# A nanobody against a Eubacteriales thioesterase

The target is a thioesterase superfamily protein from Eubacteriales, possibly a single domain of it.

Target sequence: MISKTKLIVRYQETDQMGIVHHSVYPIWFECGRTDFIKKAGLSYSQMEKEGVKLPLRSLRCNYYHPSYFEDEIVIKTGISYLTPTRIVFSYEVYRKGFLKPIVTGETEHVWVNKDLKPVNMKKYRPELYNLISAIFNEEGCV

Starting nanobody: DVQLQESGGGLVQAGGSLRLSCAASGSISSFGLMGWWRQAPGKEREFVARINSGGNTYLADSVKGRFTISIDSAENTLALQMNRLKPEDTAVYYCFALTKRIYWGQGTQVTVSS

The site combines two stretches of the target: K38 to Q46, spanning helix and loop, and the largely helical E127 to E139. Residues are numbered sequentially along each chain, without an antibody scheme. All structures and changes in binding here are predicted, not measured. Each trial changes the nanobody and is compared with the incumbent, the best design so far.

## The CDRs across the site

Trial 1. What does L33K+N52A+Y58M+I102H do? Binder L33, N52 and I102 rest against target L131, E127 and A134 respectively. Binder Y58 covers target G41, L42 and Q46 and hydrogen-bonds to the L42 backbone.

Result: The design ranks far worse and has no reliable pose. Putting charged or polar groups against L131 and A134 may be costly, but no change is isolated.

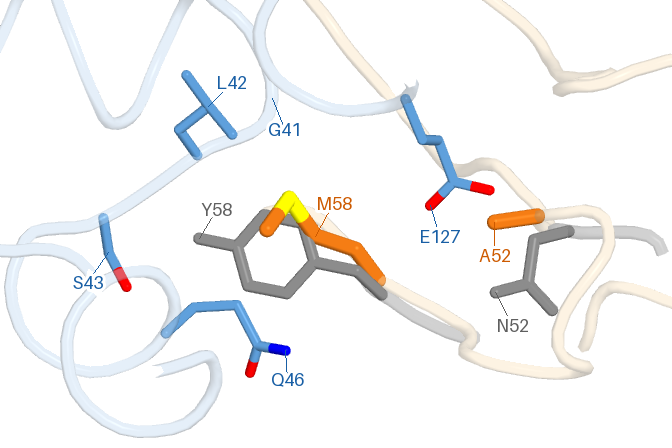
Y58M+N52A overlaid on the earlier pose near target G41, L42 and E127, with old side chains gray, new ones orange and target residues blue. Throughout, dashed lines are the polar contacts of just the one model drawn; the text counts only contacts that most of the models share.

Trial 2. How does G32S+L98V fare? Binder G32 grazes target E127, while L98 lies against target N130 and L131.

Result: The modelled interface improves, and both changes stay. S32 still only grazes E127, and V98 keeps N130 but leaves L131, so the contacts do not explain the gain.

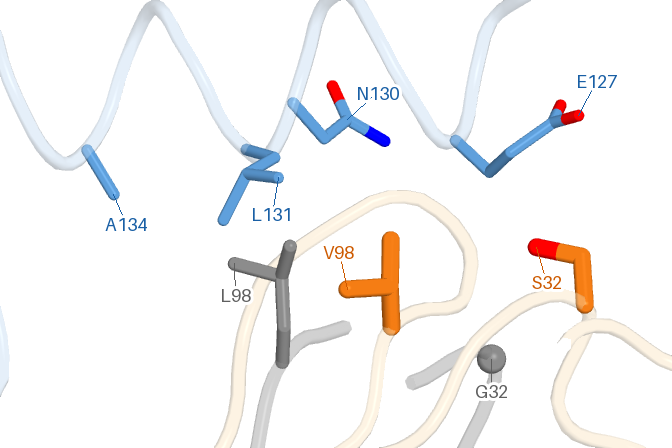
L98V+G32S beside target E127, N130 and L131.

Trial 3. What about Y58I+F96W+I102G? Binder Y58 covers target G41, L42 and Q46, F96 skims L131, and I102 meets A134.

Result: A far weaker binder is expected, with no dependable placement to show which change is responsible.

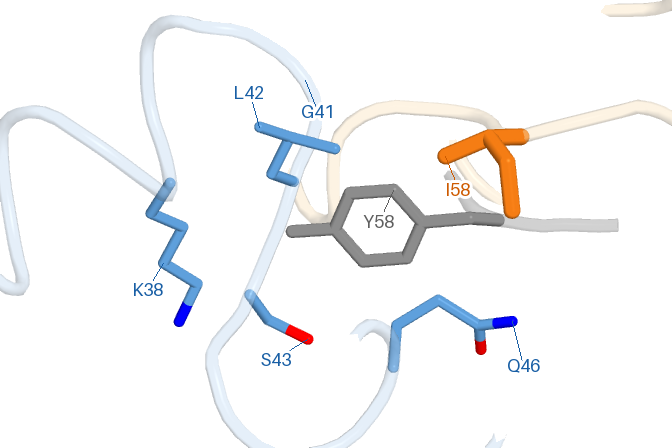
Y58I near target G41, L42 and Q46.

Trial 4. What follows from L33Y+K100T? Binder L33 sits against target L131, and K100 brushes N130.

Result: The modelled interaction gets weaker. Y33 contacts target E127 instead of L131 and hydrogen-bonds to target E50, while binder R50 loses its salt bridge to that glutamate. New backbone-mediated bonds, from binder T100 to N130 and Y58 to L42, apparently do not compensate.

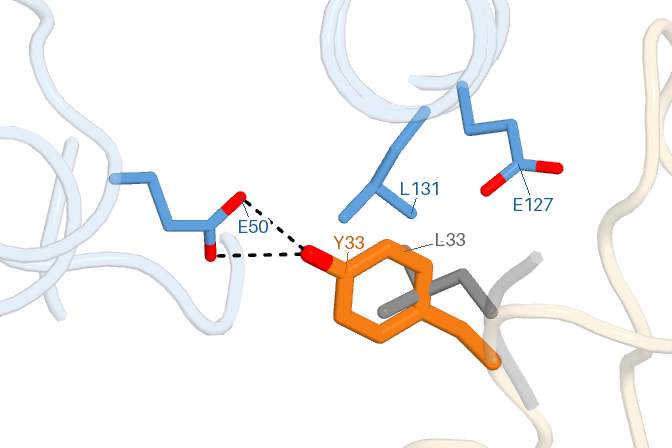
L33Y with target E50, E127 and L131.

Trial 5. How does S32P+L33N+Y58P+V98I compare? Binder S32 grazes target E127, L33 meets L131, Y58 covers G41, L42 and Q46, and V98 touches N130.

Result: It ranks far worse, without a credible pose. Prolines restrict the backbone and cannot donate hydrogen bonds, so they may distort CDR1 and CDR2.

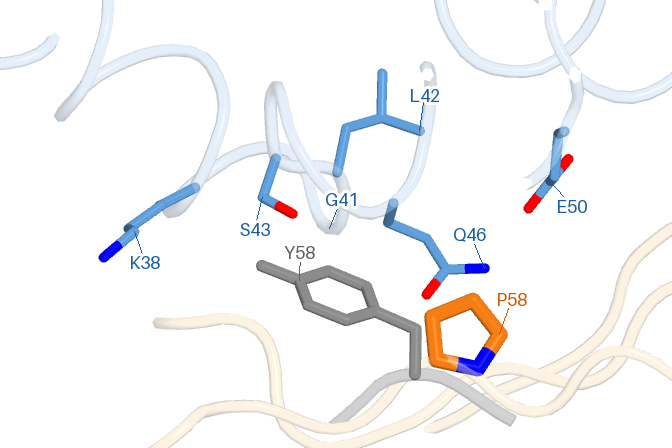
Y58P near target G41, L42 and Q46.

Trial 6. What happens with L33Y+F96W+K100T+I102G? Binder L33 rests on target L131 and I102 on A134, while F96 and K100 only skim L131 and N130.

Result: This is expected to be a stronger binder and becomes the incumbent. W96 spreads over target L131, A134 and I135, and Y33 contacts E127 and L131. Binder R50 gains L131 and V98 gains A134, although the salt bridge to target E50 goes. Only F96W+I102G separates this design from trial 4, so that pair makes the difference here. Plausibly the large indole covers the hydrophobic helix face while glycine leaves it room.

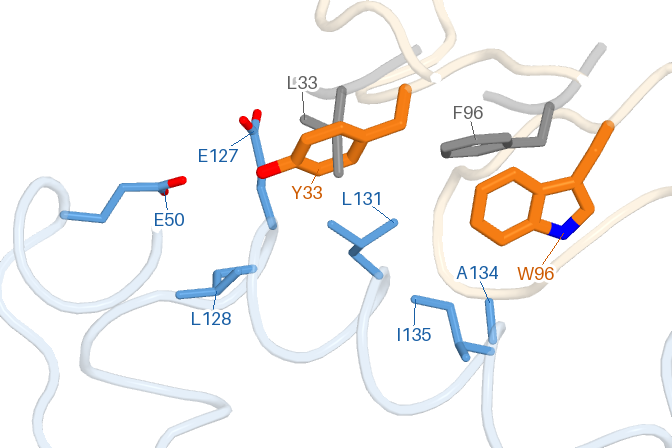
L33Y+F96W with target E127, L131, A134 and I135.

## CDR2 and the neighbouring loops

Trial 7. What does R50S+Y58E+G102Q bring? Binder R50 hydrogen-bonds to the target G41 backbone and touches L131. Y58 lies along target G41 to S43, bonding to the L42 backbone, and G102 grazes A134.

Result: The design ranks far worse, and its pose is uncertain. Serine is probably too short to link both stretches of the site as arginine does.

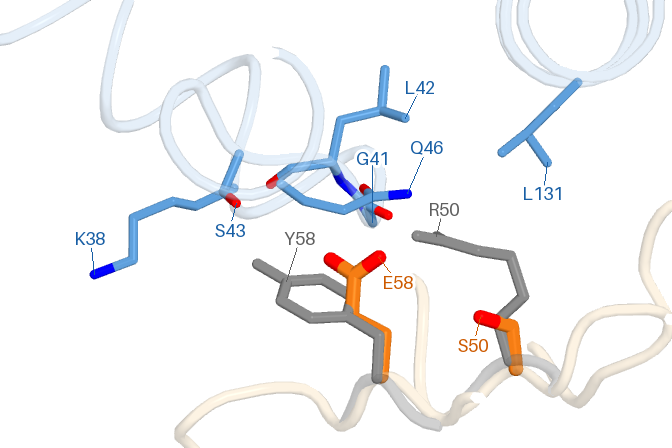
Y58E+R50S overlaid on the earlier pose near target G41, L42 and L131.

Trial 8. And Y33N+R50Y+T99N+G102K? Binder Y33 covers target E127 and L131, R50 spans G41 and L131, T99 bonds through its backbone to N130, and G102 skims A134.

Result: A much weaker binder is predicted, with no trustworthy pose. Disturbing two of the residues around L131 may contribute.

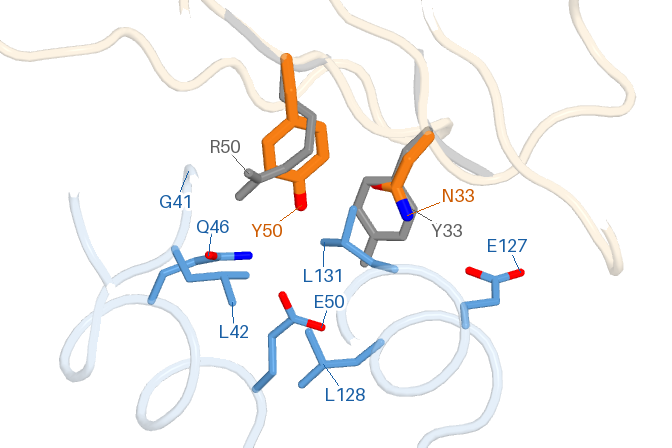
R50Y+Y33N overlaid on the earlier pose near target G41, E127 and L131.

Trial 9. What is the effect of Y33F+Y58L? Binder Y33 lies against target E127 and L131, and Y58 runs along G41 to S43, bonding to the L42 backbone.

Result: The modelled interface deteriorates. F33 keeps the same partners, L58 retains only G41, and binder W37 gains target M1. Both tyrosine hydroxyls are gone, and the cost could lie at either position.

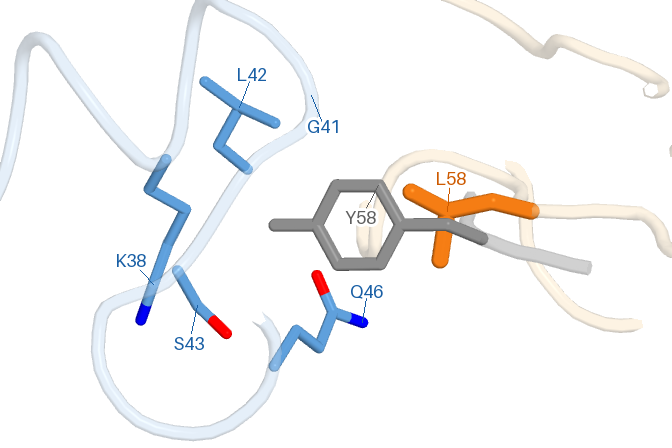
Y58L beside target G41, L42 and S43.

Trial 10. How does S32W+T99Q perform? Binder S32 now rests against target E127, and the T99 backbone bonds to N130.

Result: The modelled interaction gets far weaker. W32 reaches target P126, E127 and N130, and Q99 keeps the backbone bond. The wider contact brings no evident benefit, perhaps because the bulky ring fits poorly among mostly polar neighbours.

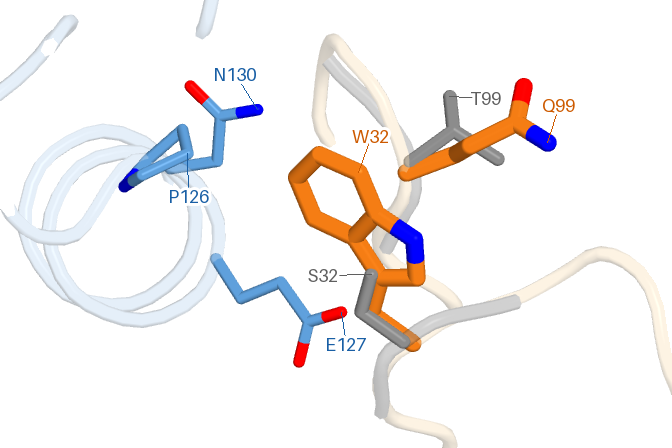
S32W+T99Q with target P126, E127 and N130.

Trial 11. What comes of N52D+Y58I+T99Q? Binder N52 has no persistent target contact, Y58 lines G41 to S43 and bonds to L42, and T99 makes its backbone bond to N130.

Result: The design ranks better, and all three changes carry forward. D52 remains without a steady partner, I58 merely brushes target G41 and Q46, and Q99 keeps the backbone bond. Binder S32 gains a hydrogen bond to target E127, which may help. Y58's bond is evidently dispensable here, and the tolerance of Q99 points to W32 as the likelier problem in trial 10.

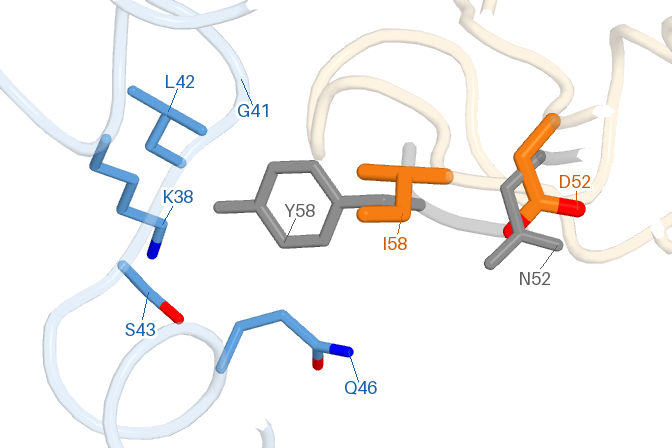
Y58I+N52D near target G41, L42 and Q46.

## CDR3 and the residues around target L131

Trial 12. What does Y33W+T100R+G102L do? Binder Y33 covers target E127 and L131, T100 grazes N130, and the G102 backbone now bonds to E138.

Result: It ranks far below the incumbent and finds no reliable placement. All three side chains grow, so crowding is a possible cause.

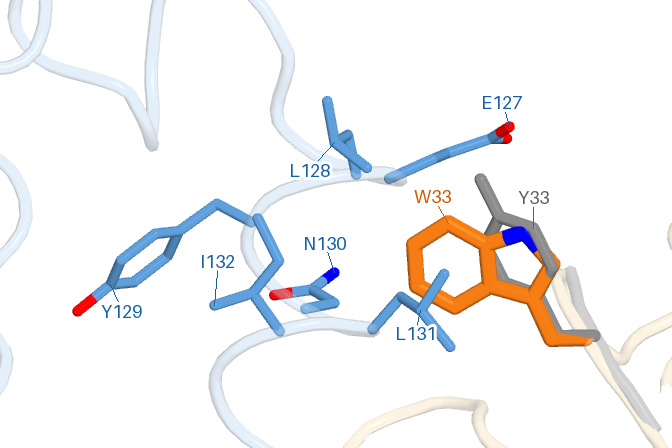
Y33W overlaid on the earlier pose near target E127, L128 and L131.

Trial 13. What about Q99G+T100K+R101K+G102V? The backbones of binder Q99 and G102 bond to target N130 and E138 respectively. T100 skims N130, and R101 skims A134 and E138.

Result: The modelled interface deteriorates sharply. K100 takes over the backbone bond to N130, which G99 and K101 only brush. V102 loses the E138 bond and settles against A134, while binder W96 loses that alanine. This suggests that a side chain at 102 competes with the tryptophan.

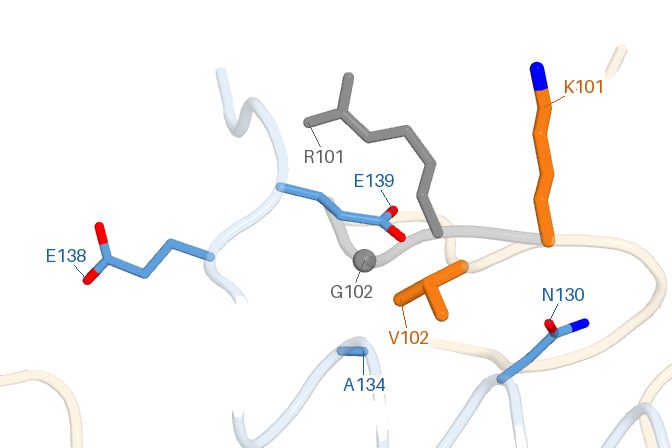
G102V+R101K with target N130, A134 and E138.

Trial 14. How does Y33H+R50L+T100I+G102S fare? Binder Y33 and R50 flank target L131, also meeting E127 and G41 respectively. T100 brushes N130, and G102 bonds to E138.

Result: Predicted binding is far weaker, and the pose is unresolved. Leucine cannot reproduce arginine's hydrogen bond to G41, one of several possible causes.

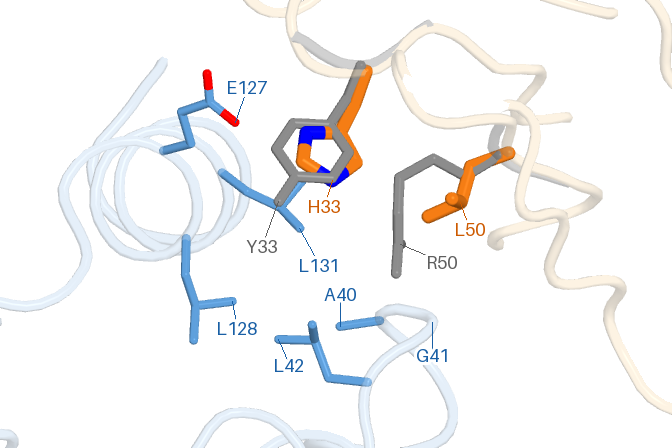
Y33H+R50L overlaid on the earlier pose near target G41, E127 and L131.

Trial 15. What happens with Y33G+R50T+V98L+T100V? Binder Y33, R50 and V98 all touch target L131, with R50 also bonding to G41 and V98 reaching N130 and A134. T100 grazes N130.

Result: The design ranks far worse, with no convincing pose. Shortening residues 33 and 50 likely strips cover from L131.

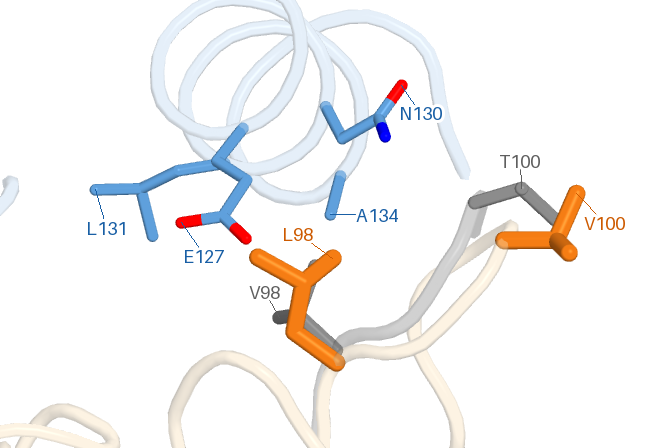
V98L+T100V overlaid on the earlier pose near target N130, L131 and A134.

Trial 16. And S32A+Y33Q+R50N? Binder S32 hydrogen-bonds to target E127, Y33 covers E127 and L131, and R50 links G41 with L131.

Result: A far weaker binder is expected, again without a dependable pose. The serine hydroxyl, aromatic ring and long arginine disappear together, so their contributions cannot be separated.

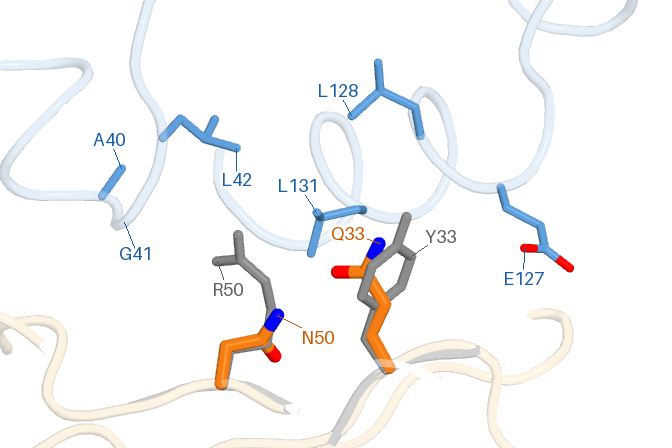
Y33Q+R50N overlaid on the earlier pose near target G41, E127 and L131.

## The whole interface

The best design comes from trial 11 and carries G32S+L33Y+N52D+Y58I+F96W+L98V+T99Q+K100T+I102G. It ranks far better than the start, and its predicted interface is moderately confident.

Final nanobody: DVQLQESGGGLVQAGGSLRLSCAASGSISSFSYMGWWRQAPGKEREFVARIDSGGNTILADSVKGRFTISIDSAENTLALQMNRLKPEDTAVYYCWAVQTRGYWGQGTQVTVSS

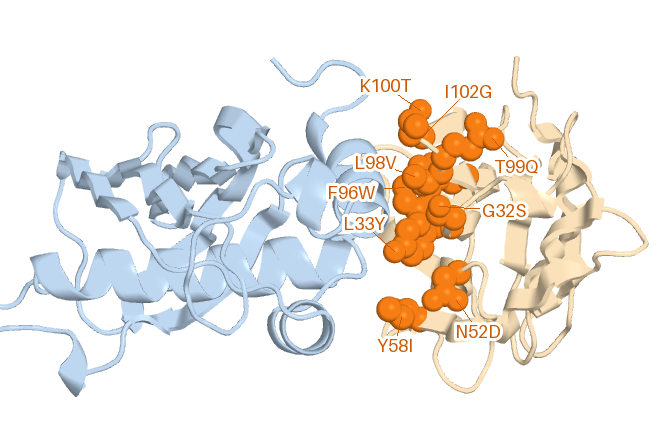
The final complex, with the target pale blue, the binder pale orange and side chains that differ from the start as orange spheres.

The predictions favor covering the target's hydrophobic L131, A134 and I135 with a large aromatic at binder position 96, supported by tyrosine at 33 and compact valine at 98. Glycine at 102 appears to leave room for that arrangement. At the polar rim, they favor a small hydrogen-bonding residue at 32 for target E127, and backbone bonds from binder 99 and 102 to target N130 and E138.

Across the site, binder R50 reaches both L131 and the G41 backbone. Framework W37 and F47 meet target A40, and binder D61 forms a salt bridge with target K38. These framework positions are never varied, so their importance is untested.

The predictions argue against bulk at 32, side chains at 102 alongside W96, and replacing R50 or Y33, although each of these is tested only alongside other changes. Context matters too: L33Y and Y58I each appear in both a worse-ranked and a better-ranked design.